Engineer: A tryptophan on one of the target's helices lies against the nanobody's CDR2. The target is an antitoxin Xre/MbcA/ParS-like toxin-binding domain-containing protein from Roseobacteraceae, possibly just one domain of it.

Target sequence: MTEAGDVYPLPTDIATRLSELGMTGAAHTESVKFVYSLRKWTGDTDAAFEWFSELPLPSFGGRTAADLVREGRVDAVKGYIERVATGGFA

Starting nanobody: QVQLVESGGGLVQPGGRLRLSCAASGFTSPPLAMQWYRQSPGTERELVAAIYGPKDLIDYGDSVKGRFTISRDNAKTTVYLEMNSLKPEDTATYYCSALYNSRTYWGRGTQVTVSS

Folding the sequences together gives this model.
């Protein structure tokens, strides 16, 4: 779902890459949104995908954000990013 | 060539303090993440701290929260781990790692021993 007025195409390569990781249904939809929004923070799409799919998270015992989404824990990932972004800046 | 070199390990008493450094070279831009892991003989490698670029977002494993602090210098070539209130269970080889261009790079490790 996109906001009205923006001309950003959905990143088709991200959606395809997430399908190749086995993401389906709601998990796929939420993952596409996450990686797209992470691009704003990371500065590029590949870095956002790397973060989401490959970066172990210390607060979750080394699980990745993708692992948590596959388990249906989308709200945990959202809360984590908000908490770390507001409380973890040096 | 990308290299990560840890230093600062040593022998310290319980309750003591150490500062580890990880010098990174060979990167043309800052890595997406730099992390500290530790491993004792016979155990799995444990992720203890991470600093995520580009905005230096920071996270810790539960076993070290409140005692360890990760930071990065302004040039983003050196990552530090300040370890306070050290316990015997913190004894391990500490490894620096970096996620860069979809690859994970590892240093050779530095030994930390906490013993009375």
């Amino acid at each position: 779902m996109t906001e009205a007025g923006d001309v950003y195409p959905l990143p088709t390569d991200i959606a395809t890459r997430l399908s190749e990781l086995g993401m389906t249904g709601a998990a796929h939809t939420e993952s596409v949104k996450f990686v797209y929004s992470l691009r704003k923070w990371t500065g590029d799409t590949d870095a956002a995908f790397e973060w989401f799919s490959e970066l172990p998270l210390p607060s979750f015992g080394g699980r990745t954000a993708a692992d948590l989404v596959r388990e249906g824990r989308v709200d945990a990932v959202k809360g984590y990013i908000e908490r770390v972004a507001t409380g973890g800046f040096a | 060539q990308v290299q990560l070199v840890e230093s600062g390990g040593g022998l310290v008493q319980p309750g003591g303090r150490l500062r580890l450094s990880c010098a990174a070279s060979g990167f043309t831009s800052p890595p997406l993440a730099m992390q500290w892991y530790r491993q004792s003989p016979g155990t799995e490698r444990e992720l203890v701290a991470a600093i995520y670029g580009p905005k230096d977002l920071i996270d810790y494993g539960d076993s070290v929260k409140g005692r360890f602090t990760i930071s990065r210098d302004n040039a983003k070539t050196t990552v530090y781990l300040e370890m306070n209130s050290l316990k015997p269970e913190d004894t391990a080889t500490y490894y620096c790692s970096a996620l860069y261009n979809s690859r994970t790079y590892w240093g050779r490790g530095t030994q930390v021993t906490v013993s009375s």

Analyst: That tryptophan is Trp41, in a site that also includes Glu50, Tyr80 and a loop from Leu55 to Ser59. Numbering runs sequentially along each chain, without an antibody scheme. All structures and outcomes here are computed predictions, and none comes from an assay.

Engineer: What does D59Y do in CDR2?

Analyst: It brings a large predicted loss, so the start remains the running best. The binder's Asp59 rests against the target's Pro58 and hydrogen-bonds to Tyr80 and to Ser59's side chain and backbone. Tyrosine probably cannot reproduce that compact network, though the variant cannot be placed reliably.

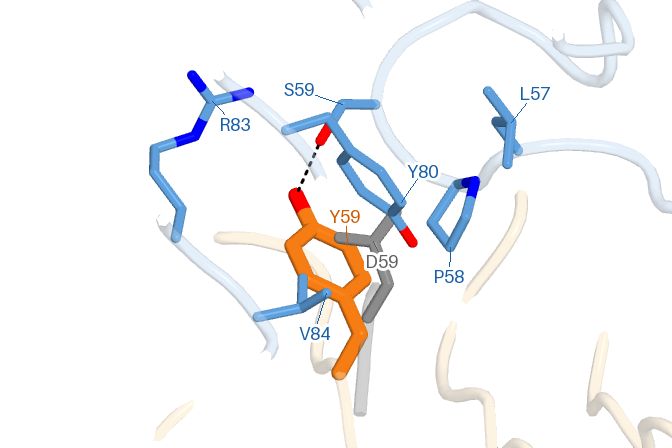
D59Y near target Pro58, Ser59 and Tyr80, with the old side chain gray, the new one orange and target residues blue. Here and below, any dashes link polar atoms that lie close in one sampled model; the description keeps to bonds found in a majority of the models.

Engineer: And L99F in CDR3?

Analyst: This is expected to be a stronger binder and becomes the running best. Leucine touches only the target's Leu55, while phenylalanine also reaches Glu50 and Glu54. The broader ring plausibly covers more surface, outweighing a lost backbone hydrogen bond from the binder's Ser102 to Glu50.

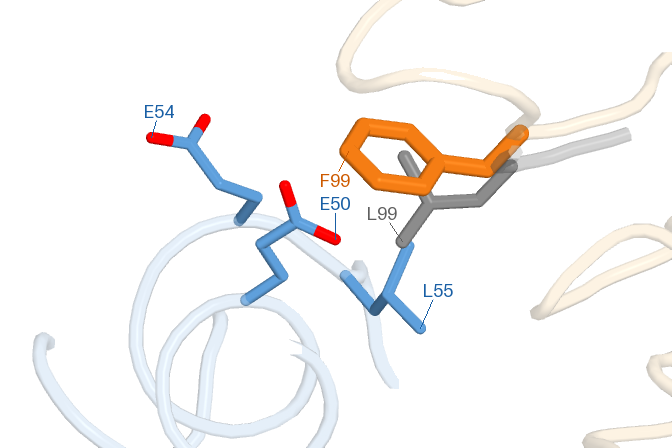
L99F beside target Glu50, Glu54 and Leu55.

Engineer: How about Y52M/P54K/L57Y, all in CDR2?

Analyst: The predicted effect is positive, and all three carry forward. Met52 keeps the target's Trp41 and Trp51, trading Leu55 and a bond to Pro56's backbone for contact with Tyr80. Position 57 leaves Trp41 and Ala85, keeps Val84, and now lies against Tyr80 and Arg83, hydrogen-bonding to the arginine. Lys54 gives up proline's contact with Thr42. The wider coverage of the Tyr80 helix may help, but no change is isolated.

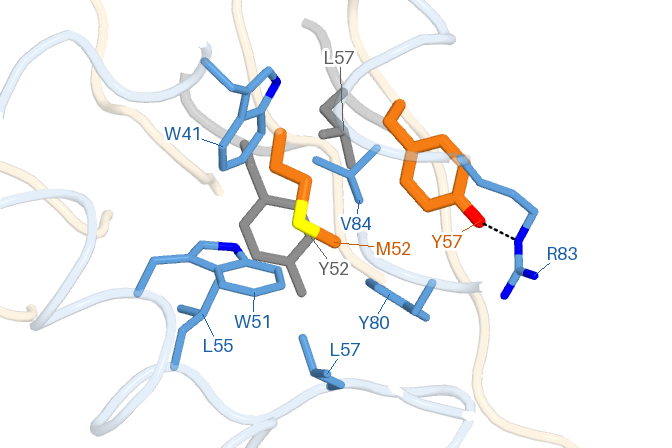
Y52M and L57Y among target Trp41, Trp51, Tyr80, Arg83 and Val84.

Engineer: What follows from Q35I/M52F?

Analyst: Affinity is expected to fall sharply, with no trustworthy pose, and both are dropped. Isoleucine cannot make the hydrogen bond from Gln35, in CDR1, to the target's Pro56 backbone. Phenylalanine may also fit less readily than flexible methionine among Trp41, Trp51 and Tyr80.

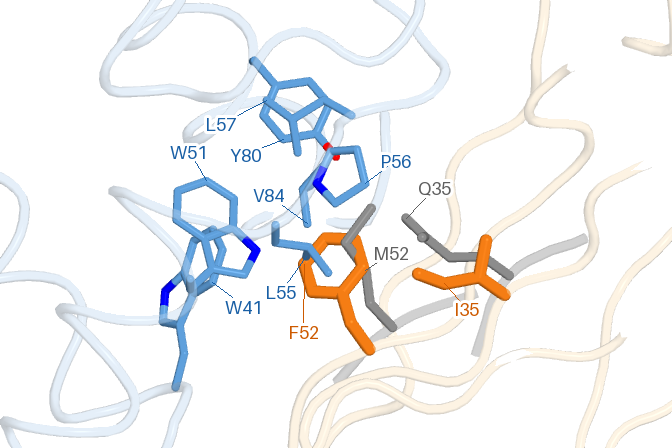
M52F and Q35I near target Trp41, Trp51, Pro56 and Tyr80.

Engineer: And L32W/Y57F/F99M, across all three CDRs?

Analyst: It is far inferior by the score and is discarded. Trp32 loses the target's Trp41 and Thr42, Phe57 holds only Val84, and Met99 loses Trp51. The binder's Gln35 also loses its bond to Pro56. The interface thins too widely to blame one change.

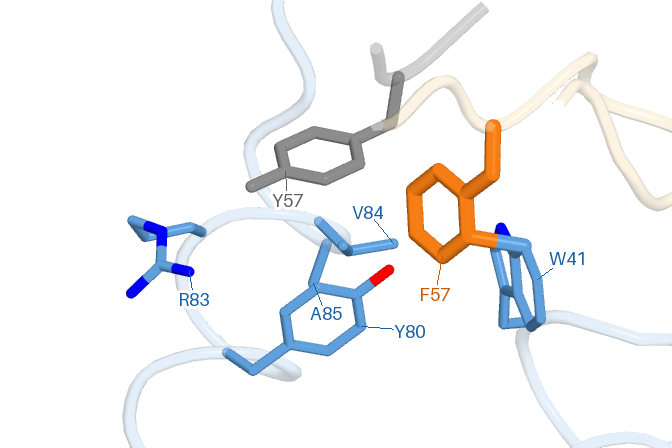
Y57F near target Tyr80, Arg83 and Val84.

Engineer: What about K55D/N101R?

Analyst: A predicted gain makes this the running best. In CDR2, lysine's contact with the target's Gly87 gives way to a hydrogen bond between Asp55 and Trp41, whose ring NH suits a carboxylate. In CDR3, Asn101 has no lasting contact, and arginine just grazes the oppositely charged Glu50. Either change could contribute.

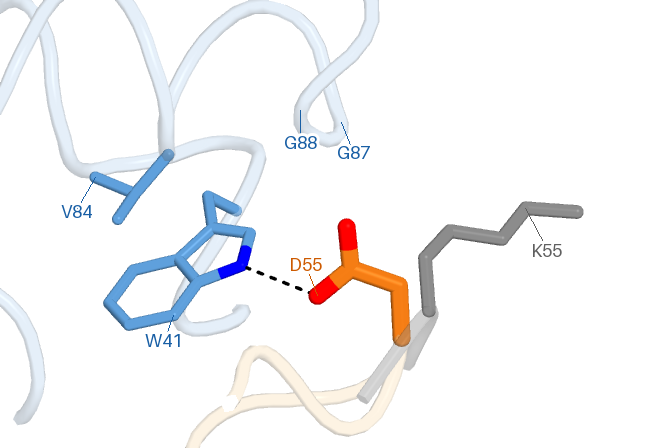
K55D near target Trp41 and Gly87.

Engineer: How does G53A/D59L/F99N fare?

Analyst: It is expected to be a much weaker binder and is rejected. No dependable pose emerges, but leucine cannot supply Asp59's hydrogen bonds, and asparagine removes the ring against the target's Leu55. Ala53 adds a methyl where glycine only brushes Trp41.

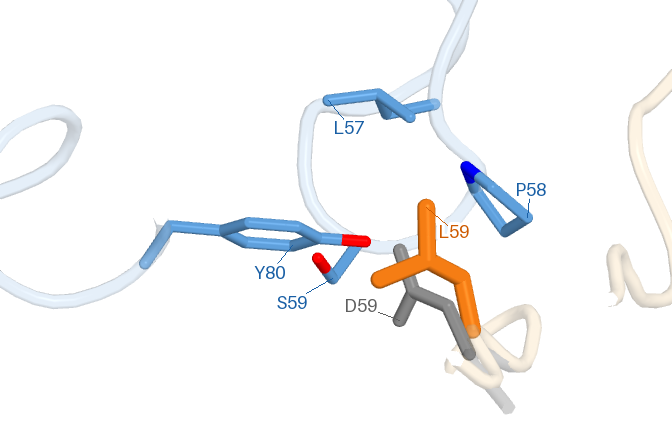
D59L laid onto the earlier pose, beside target Pro58, Ser59 and Tyr80.

Engineer: And I58Q/Y100H?

Analyst: The predicted effect is neutral, so the running best stands. Neither binder position, in CDR2 or CDR3, holds a persistent target contact before or after, which probably explains the tolerance.

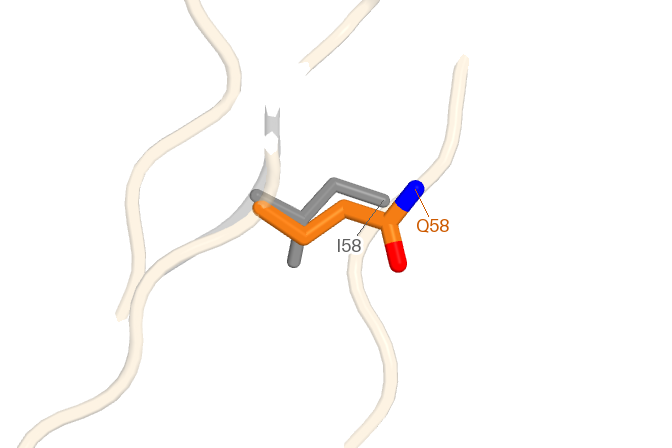
I58Q, with no target residue close enough to draw.

Engineer: What happens with K54G/D59L?

Analyst: The predicted loss is large, the pose is uncertain, and neither change stays. The binder's Lys54 hardly meets Trp41, so suspicion falls on losing Asp59's bonds to the target's Ser59 and Tyr80, although glycine could also loosen CDR2.

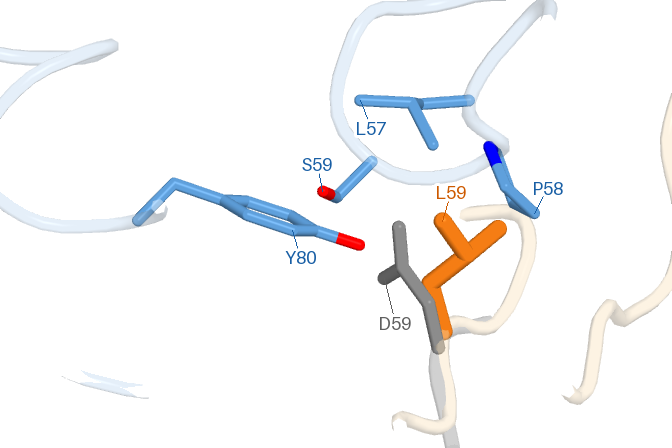
D59L on the earlier design's pose, near target Ser59 and Tyr80.

Engineer: And K54S/D59A/F99I?

Analyst: These are expected to reduce affinity greatly and are set aside. Again there is no reliable pose. Alanine is small, so crowding seems a poorer explanation at binder position 59 than missing hydrogen bonds. Losing the Phe99 ring and Lys54 at the same time clouds that inference.

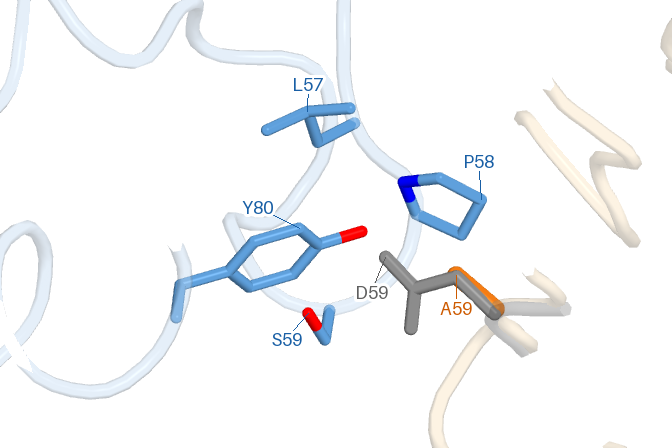
D59A laid onto the earlier pose, near target Pro58, Ser59 and Tyr80.

Engineer: What does Y57F/S102N do?

Analyst: It is about level by the score and is not adopted. Phe57 loses the hydrogen bond to the target's Arg83 but still lies against Tyr80, Arg83 and Val84, suggesting the ring matters more than the hydroxyl. In CDR3, Ser102 bonds to Glu50 and Glu54, whereas asparagine bonds only to Glu50, through its own backbone.

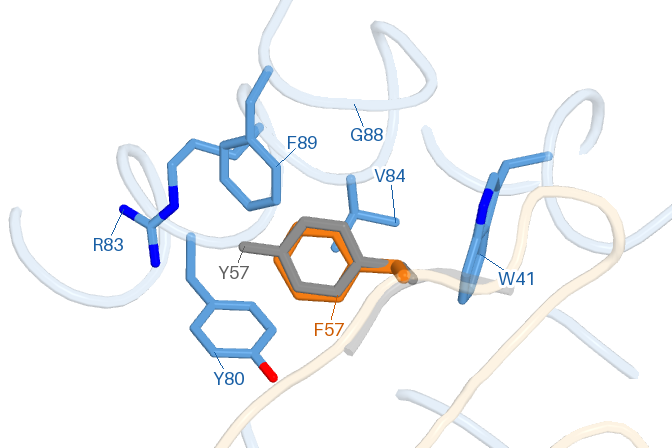
Y57F beside target Tyr80, Arg83 and Val84.

Engineer: And F99L/S102N?

Analyst: This variant is expected to be a weaker binder, so the running best holds. Leu99 touches the same three target residues as phenylalanine, but the binder's Asp55 loses Trp41 and its Tyr57 loses Tyr80. Asn102 again lacks the Glu54 bond, yet it appeared in a neutral variant, so leucine is the likelier cause, consistent with L99F.

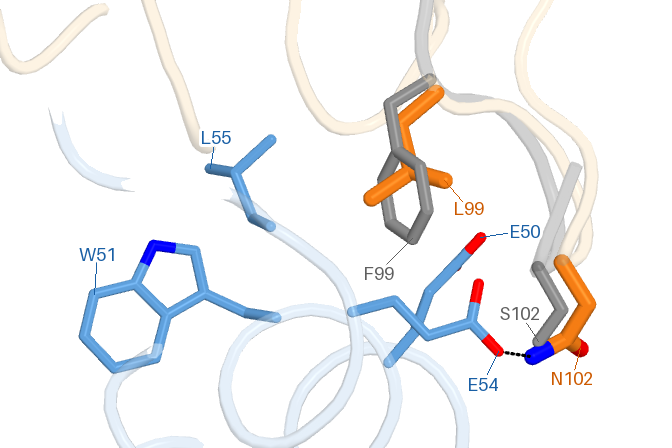
F99L and S102N near target Glu50, Glu54 and Leu55.

Engineer: How about K54N/F99S?

Analyst: The predicted effect is strongly negative, and both are dropped. Asn54 loses lysine's marginal contact, while Ser99 only skims the target's Glu50 and leaves Glu54 and Leu55. The binder shifts, pulling its Leu32 off Thr42 and Trp51. The ring may help hold it in place.

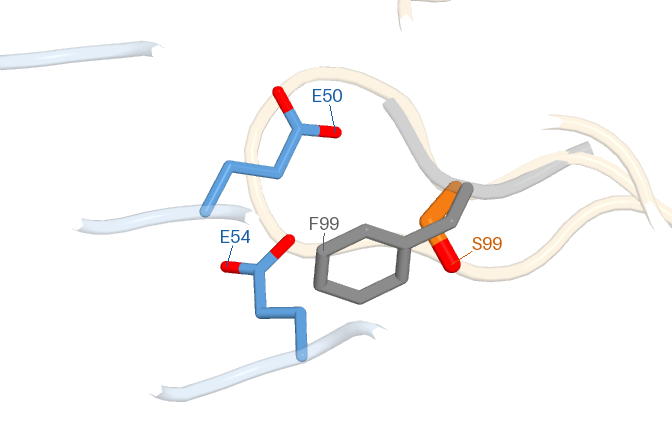
F99S near target Glu50 and Glu54, with the old binder laid onto the new pose.

Engineer: And Y57S/D59V/R101H?

Analyst: It is far inferior by the score and is not kept. The variant has no convincing pose. Ser57 and Val59 remove both a ring and a hydrogen-bond network around the target's Tyr80, which probably matters more than altering Arg101's faint contact with Glu50.

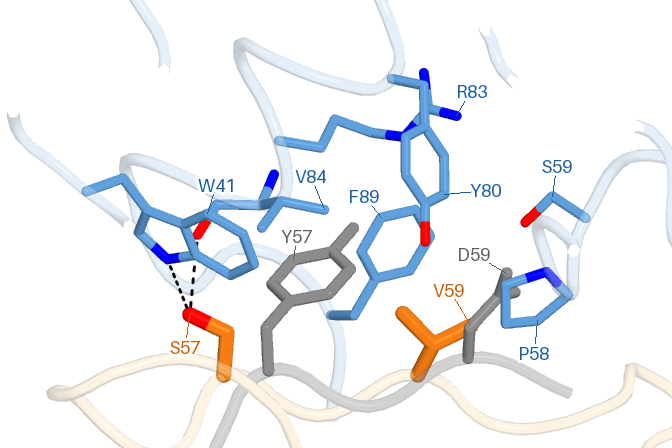
Y57S and D59V near target Ser59, Tyr80, Arg83 and Val84.

Engineer: What about S29F in CDR1?

Analyst: It gives a predicted loss and is left out. Neither side chain steadily touches the target, so local contacts do not explain this. Elsewhere, the binder's Met52 loses the target's Leu57 and Asp55 loses its Trp41 bond, suggesting an indirect effect.

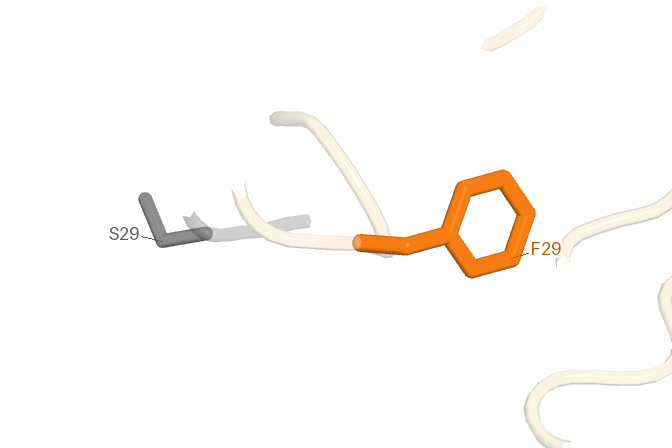
S29F, with the old binder laid onto the new pose and no target residue close enough to draw.

Engineer: And Y100H alone?

Analyst: Predicted affinity is essentially unchanged, and the running best stays. Neither ring settles against the target, matching the earlier paired result.

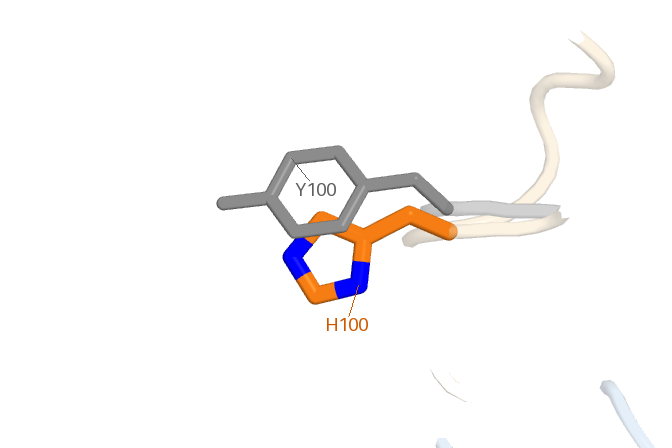
Y100H, with no target residue near enough to show.

Engineer: Which design is best overall?

Analyst: It carries Y52M/P54K/K55D/L57Y/L99F/N101R and is expected to be a much stronger binder than the start, with a confidently modelled interface.

Final nanobody: QVQLVESGGGLVQPGGRLRLSCAASGFTSPPLAMQWYRQSPGTERELVAAIMGKDDYIDYGDSVKGRFTISRDNAKTTVYLEMNSLKPEDTATYYCSAFYRSRTYWGRGTQVTVSS

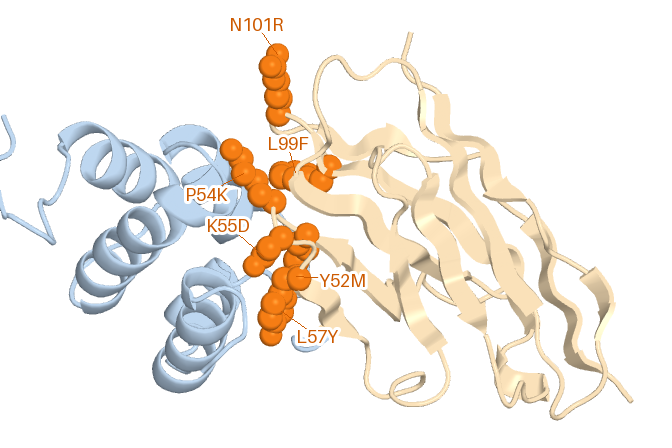
The whole final complex, with the target pale blue, the binder pale orange and side chains that differ from the start as orange spheres.

Engineer: What does this target want from a binder?

Analyst: The predictions favor aspartate at binder position 59, bonding to the target's Ser59 and Tyr80, and phenylalanine at 99, covering Glu50, Glu54 and Leu55. They also support an aromatic ring at 57 against Tyr80, Arg83 and Val84, with the hydroxyl apparently optional.

Less certain, because they are only changed in groups, are methionine at 52 between Trp41 and Tyr80, aspartate at 55 bonding to Trp41, glutamine at 35 bonding to Pro56's backbone, and leucine at 32 against Thr42 and Trp51. The binder's Ala33, Leu47 and Ala50 lie along the target's Leu55 to Pro58 loop, but are never varied.

Binder positions 58, 100 and 102 appear to tolerate the changes tried. The predictions argue against replacing Asp59, shrinking Phe99 or putting phenylalanine at 29, even though that position makes no steady target contact.